The target is UPF0538 protein C2orf76 homolog isoform X1, from Elasmobranchii.

Target sequence: MSSEKITVTVRLVRSFEHRNFKPVVYHDVNVNQSVKEFLSFLQNDVSSKPGLPPPFRKHTYDTLKIIHQAHGAKTNDLVVSLDNDDQLILKETSTLKEAGVAHETEMAYFKKEDYETYKTNPVVIW

Starting nanobody, numbered sequentially along the chain: QVQLVETGGGLVQAGGSLRLSCVASGGGGRIIRMGWFRQAPGKERDFVAGITNGGGYPYYQDSVKGRFTISRDNAKNTVYLQMNSLKPEDTAVYYCKALLQPPGDPFTYEGVWGRGTLVTVSS

Here is the predicted structure of the unmutated complex.
Amino acid sequence: MSSEKITVTVRLVRSFEHRNFKPVVYHDVNVNQSVKEFLSFLQNDVSSKPGLPPPFRKHTYDTLKIIHQAHGAKTNDLVVSLDNDDQLILKETSTLKEAGVAHETEMAYFKKEDYETYKTNPVVIW
Amino acid sequence: QVQLVETGGGLVQAGGSLRLSCVASGGGGRIIRMGWFRQAPGKERDFVAGITNGGGYPYYQDSVKGRFTISRDNAKNTVYLQMNSLKPEDTAVYYCKALLQPPGDPFTYEGVWGRGTLVTVSS
Repeated sequence: MSSEKITVTVRLVRSFEHRNFKPVVYHDVNVNQSVKEFLSFLQNDVSSKPGLPPPFRKHTYDTLKIIHQAHGAKTNDLVVSLDNDDQLILKETSTLKEAGVAHETEMAYFKKEDYETYKTNPVVIW
Repeated sequence: QVQLVETGGGLVQAGGSLRLSCVASGGGGRIIRMGWFRQAPGKERDFVAGITNGGGYPYYQDSVKGRFTISRDNAKNTVYLQMNSLKPEDTAVYYCKALLQPPGDPFTYEGVWGRGTLVTVSS
């Protein structure tokens, strides 16, 4: 199998504080494409994706962040780590590979404004 | 209208185990997340564990991590709390809570509580 085609999980974040998110698995993702190309693909795919509830299809997403290396994140961070933005938020000018995306990587897909608001007061609402 | 019914409480000796169940029934709303809270005598209701309905991602209060496991049925209408290595300080009424998104309104969230089930851990 070509190492250039990978499977990734994209966690759509409708709300950080309510922990309202839904994973979508993407197969055959070209790791050498730019982050900008992948963001464009996601925007088009998510807005019309069958089986996604309307709150997820109608929401605006603009930012991807790698959730974590596979084995370290089980304890208490269900949405995304609030640390390491510089290393883990994908830069549009990078390729997925350069940004650290690999086979079985999980990434959060969210509105940056929502993330920044959540960071100032990261409480879980029930 | 969603209703939550907890079962599985009872009396157990320290070091023992119990498994709580919470069955959600009724119409209306999309369940986003379910979880367990507990209230010891004279104390406020505290979070214990939660699990998202999208993807089944668990989350735990530090004091129960490693001892308690939250899970959900594939049918997605029942949530379980497996409680191992129980201590007297785990004695409380355990409440199930569901967070809903009402039909036709993607911007609001509503919480629904169960009636609770008593867990008593004797020394």

All structures and binding changes described here are computational predictions, not experimental observations.

## Mutant R33F/Y57K

Carrying R33F/Y57K, the binder is probably much weaker than the starting design, which remains the incumbent. In CDR1, R33 hydrogen-bonds to the backbone of target H18 and I125, which phenylalanine's side chain cannot do. In CDR2, Y57 rests against target R11 and F21, so lysine may bring like charges together. The mutant has no reliable placement, and either replacement could be responsible.

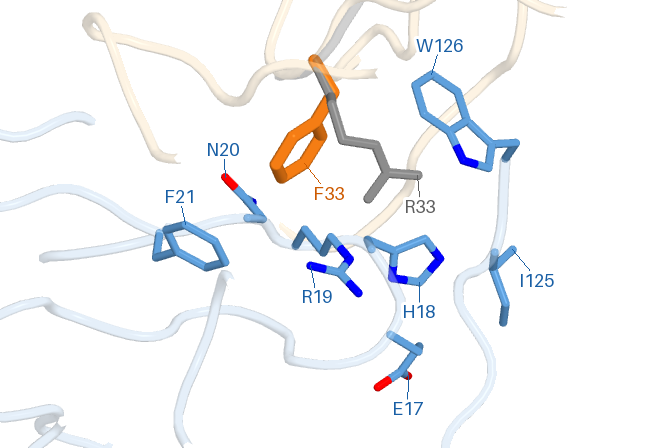
R33F on the incumbent's pose near target H18, I125 and W126, with the old side chain gray, the new orange and target residues blue. These views use one predicted model apiece and draw its polar contacts as dashes; some don't hold up in repeat predictions, and the text doesn't count them.

## Mutant R30L/L99P

Consider R30L/L99P, which is predicted to worsen binding sharply. The incumbent's R30 lies against target P53, while L99 in CDR3 meets target H18 and W126. Proline may shorten that hydrophobic contact and distort the loop, although no dependable pose emerges to confirm this.

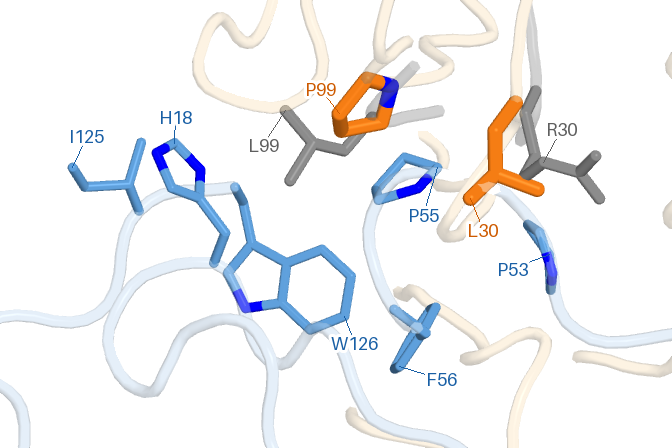
R30L/L99P near target H18, P53 and W126.

## Mutant G54M/Y59T

The model suggests that G54M/Y59T leaves affinity far lower than before, with the binding mode unresolved. In CDR2, G54 only grazes target F21 and P23, and Y59 leans on target R19. Methionine may strain a backbone suited to glycine, while threonine offers the arginine neither a ring nor a complementary charge.

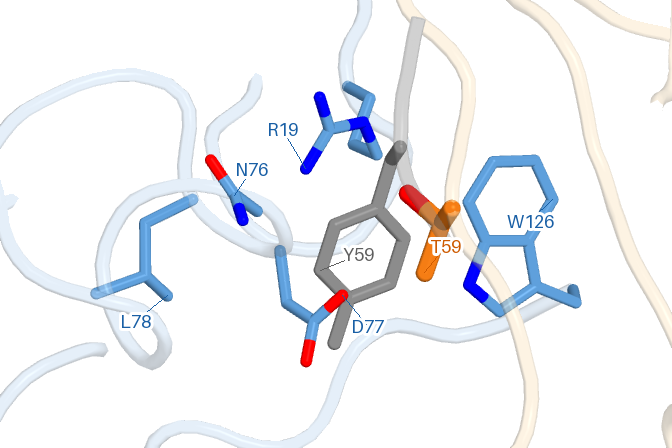
Y59T near target R19 and L78.

## Mutant Y59N/P106F

For Y59N/P106F, the predicted consequence is much worse binding. Asparagine is a short, neutral substitute for the ring beside target R19. The binder's P106, in CDR3, contacts target P55 and makes a backbone hydrogen bond to target R14. Phenylalanine may be too bulky there, but its new contacts cannot be established.

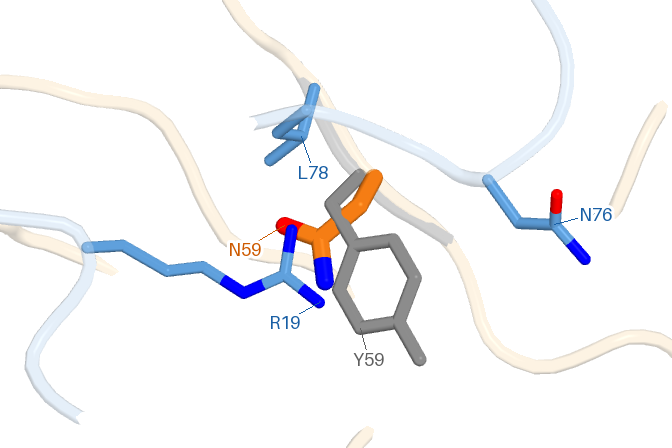
Y59N on the incumbent's pose near target R19 and L78.

## Mutant G35N/Y109H

With G35N/Y109H, the binder is probably far weaker than the incumbent. G35 in CDR1 sits at the edge of target W126, where a side chain may not fit. Y109 in CDR3 lies against target H18 and N20 and hydrogen-bonds to the latter, a reach histidine may lack. The complex becomes uncertain.

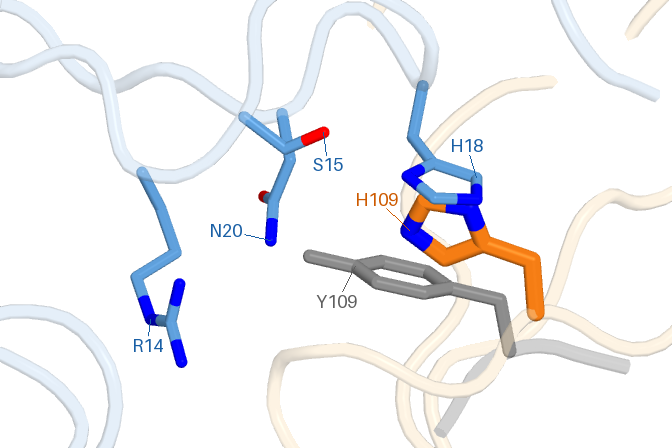
Y109H on the incumbent's pose near target H18 and N20.

## Mutant P58N/Y59F

Consider P58N/Y59F, which is expected to weaken binding greatly. The binder's P58 has no persistent target contact, and phenylalanine retains a ring that could meet target R19. Contacts therefore do not explain why a credible pose is lost, though removing proline might loosen CDR2.

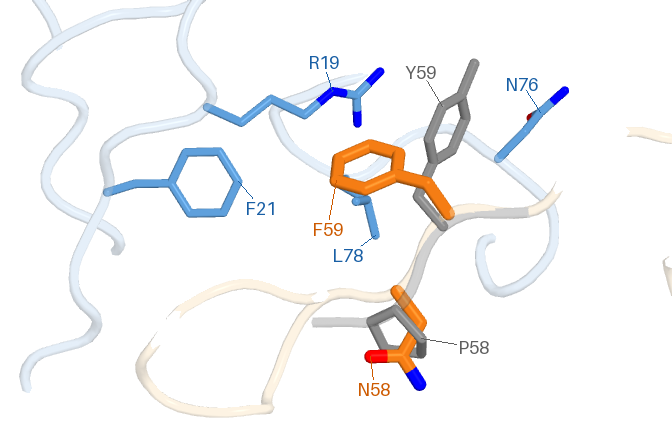
P58N/Y59F on the incumbent's pose near target R19 and F21.

## Mutant G35M/G50R

The model suggests that G35M/G50R lowers affinity substantially, and it finds no convincing arrangement. Both glycines, the second in CDR2, lightly brush target W126. Long side chains could fill the space the tryptophan needs, and arginine adds positive charge near target R19.

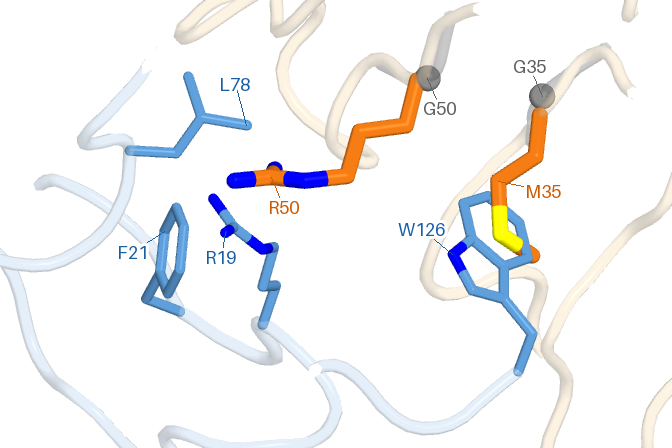
G35M/G50R on the incumbent's pose near target R19 and W126.

## Mutant G54I/Y109F

In the case of G54I/Y109F, predicted binding worsens markedly. Phenylalanine lacks the hydroxyl with which Y109 can hydrogen-bond to target N20, and branched isoleucine restricts CDR2 near target F21. Either might account for the failure to settle on the target.

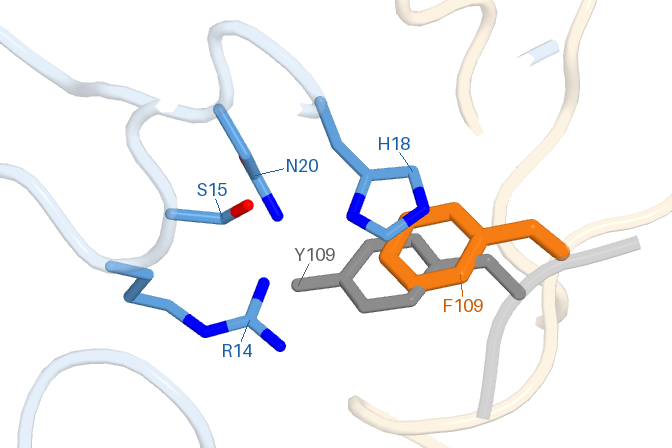
Y109F near target H18 and N20.

## Mutant P58T/P106L

Carrying P58T/P106L, the binder probably binds much more weakly than the incumbent and has no well-defined position. Losing two prolines may relax both CDR2 and CDR3. Leucine, like phenylalanine earlier, could also crowd the spot where the binder's P106 meets target R14 and P55.

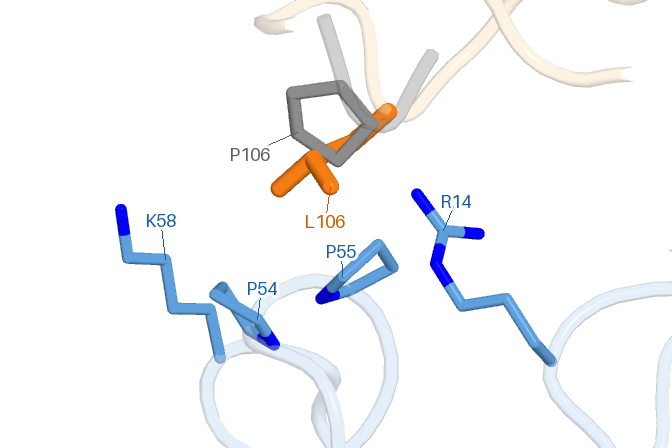
P106L on the incumbent's pose near target R14 and P55.

## Mutant I32N/Y57N

Consider I32N/Y57N, which is predicted to impair binding severely. I32 in CDR1 rests on target N20, while Y57 covers target R11 and F21 and hydrogen-bonds to target E106. Two small amides plausibly supply too little nonpolar surface, and no trustworthy pose remains.

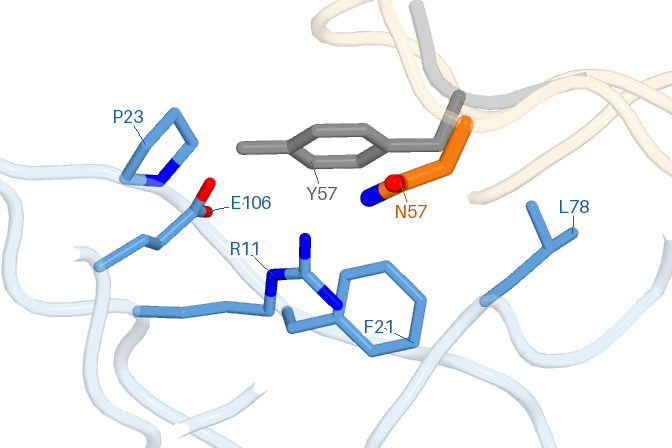
Y57N on the incumbent's pose near target R11, F21 and E106.

## Mutant Y59E/P106A

The model suggests that Y59E/P106A leaves affinity higher than before, and this mutant becomes the incumbent. E59 forms a salt bridge with target R19, where tyrosine merely made close contact. A106 gives up the backbone hydrogen bond and the contact with target P55, only skimming target R14. Elsewhere, Y57 gains target L78, while R30 leaves target P53 and F107 leaves target R14. The charge pair plausibly outweighs these losses, though its contribution is not isolated.

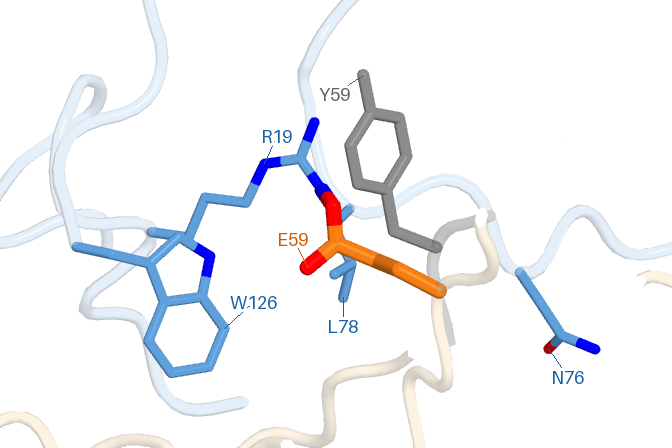
Y59E near target R19 and L78.

## Mutant R33Y/G50W

For R33Y/G50W, the computed result is far poorer binding than the new incumbent's. Tyrosine removes a positive charge close to target R19, but probably cannot reproduce R33's hydrogen bonds to the target backbone. Tryptophan in place of G50 may obstruct target W126. The mutant cannot be placed reliably.

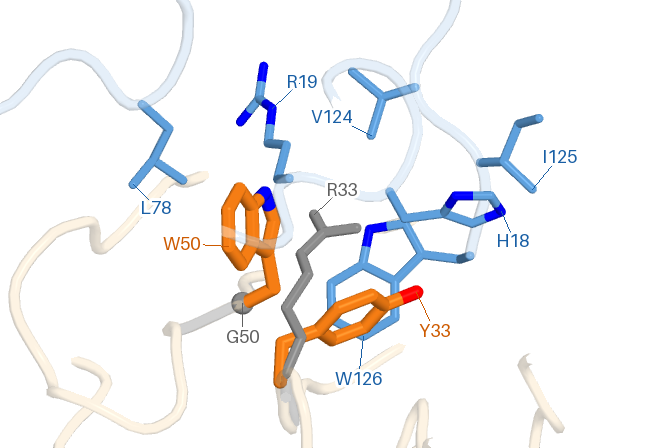
R33Y/G50W on the incumbent's pose near target H18, R19 and W126.

## Mutant R33Y/Y57F

With R33Y/Y57F, the binder is probably much weaker than the incumbent, again without a clear pose. Phenylalanine keeps the ring with which Y57 meets target R11, F21 and L78. Suspicion thus falls on the more drastic R33Y, which threatens the bonds to target H18 and I125.

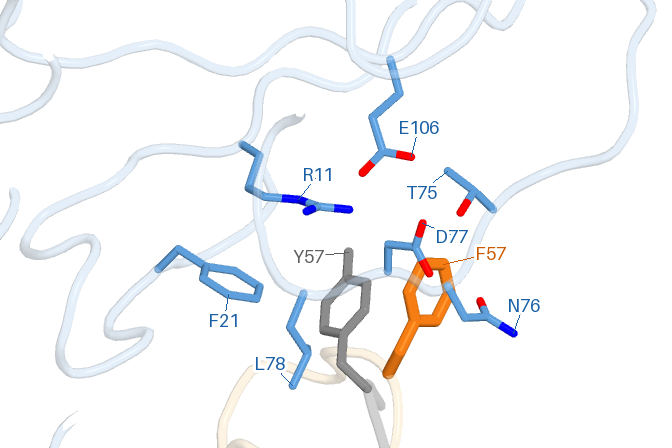
Y57F on the incumbent's pose near target R11, F21 and L78.

## Mutant R33I/D105M

Consider R33I/D105M, which is expected to reduce binding steeply and leaves the complex ill-defined. Isoleucine has no side-chain donor for the target backbone that R33 engages. D105 in CDR3 has only marginal contact with target K58, but methionine would remove any attraction between their charges.

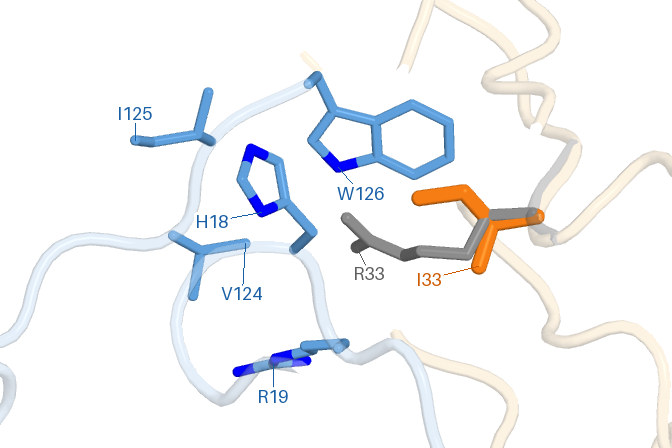
R33I on the incumbent's pose near target H18, I125 and W126.

## Mutant G35R/Q101L

The model suggests that G35R/Q101L leaves affinity far below the incumbent's, with no secure binding mode. Arginine may crowd target W126, as suspected for earlier replacements of G35. Q101 in CDR3 touches target P55 and now hydrogen-bonds to target N20, a bond leucine's side chain cannot make.

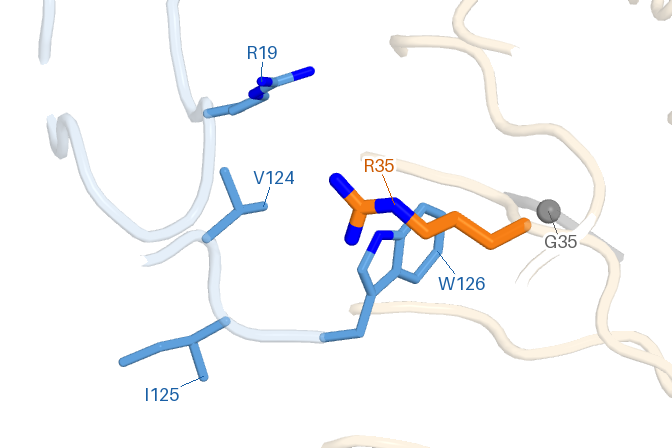
G35R on the incumbent's pose near target R19 and W126.

## Mutant Y57F/F107E

In the case of Y57F/F107E, predicted binding improves, and both replacements pass into the incumbent. F107 in CDR3 had no lasting target contact, whereas E107 forms a salt bridge with target R14. F57 keeps target F21 and exchanges target R11 and L78 for D77 and V79. The second charge pair is a plausible source of the gain, though the shifted ring may contribute. Tolerance of Y57F here further implicates R33Y in their earlier pairing.

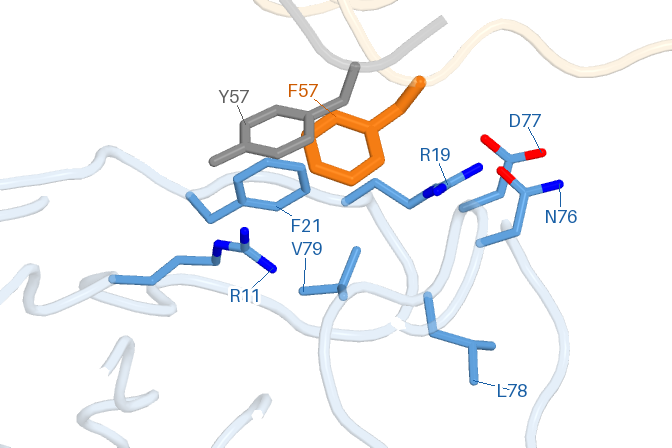
Y57F near target F21, D77 and V79.

## Mutant R33N/F57L

Carrying R33N/F57L, the binder is probably weaker than the incumbent, which is retained. N33 keeps the hydrogen bond to target H18 and the contact with W126, but loses target I125 and R19. L57 stays against target D77 and gains a backbone hydrogen bond to R19, yet loses target F21 and V79. L99 also parts from target W126. New contacts from R30, T52 and E59, to target N20, R19 and W126 respectively, apparently do not compensate.

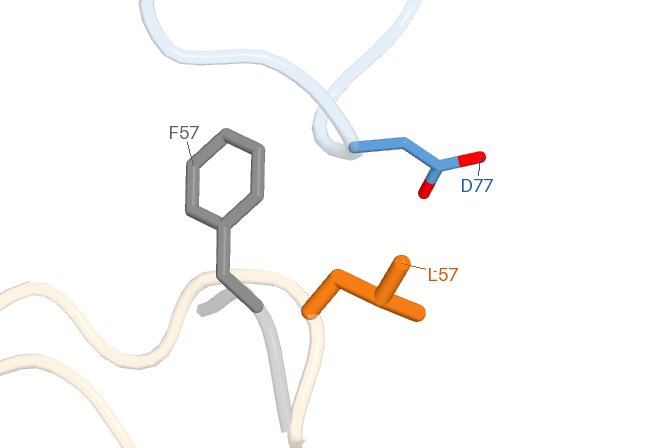
F57L near target D77, with the incumbent laid onto the mutant's pose.

## What the predictions favor

The best design carries Y57F/Y59E/P106A/F107E. Its predicted binding is far better than the starting design's, with moderate confidence in the interface.

Final sequence: QVQLVETGGGLVQAGGSLRLSCVASGGGGRIIRMGWFRQAPGKERDFVAGITNGGGFPEYQDSVKGRFTISRDNAKNTVYLQMNSLKPEDTAVYYCKALLQPPGDAETYEGVWGRGTLVTVSS

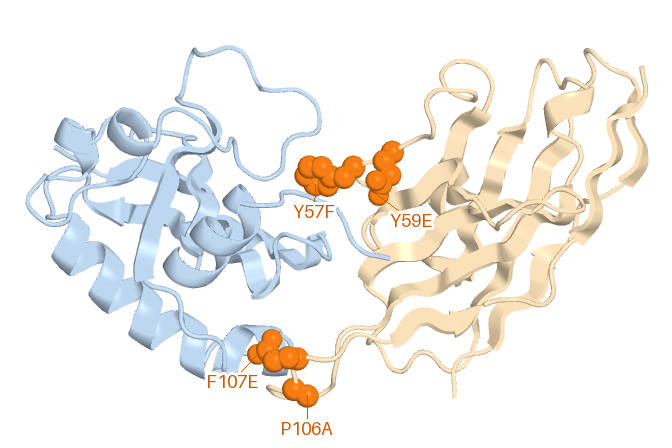
The final complex, with the target pale blue, the binder pale orange and the replaced side chains as orange spheres.

The predictions favor acidic side chains at binder positions 59 and 107, facing target R19 and R14, and an aromatic ring at 57 against target F21. They favor keeping R33, whose long side chain bonds to the backbone of target H18 and I125. Target W126 is surrounded by the binder's R33, K97, L99 and framework residues F37 and F47, with K97 also bonding to its backbone. Around target N20, I32 supplies nonpolar contact, while Q101 and Y109 supply hydrogen bonds.

The changes to avoid appear to be replacing glycines 35, 50 and 54 with larger residues, removing P58, adding bulk at binder position 106, and stripping hydrogen-bonding groups from 33, 101 or 109. Because every mutant pairs two replacements, these preferences for individual positions remain inferences.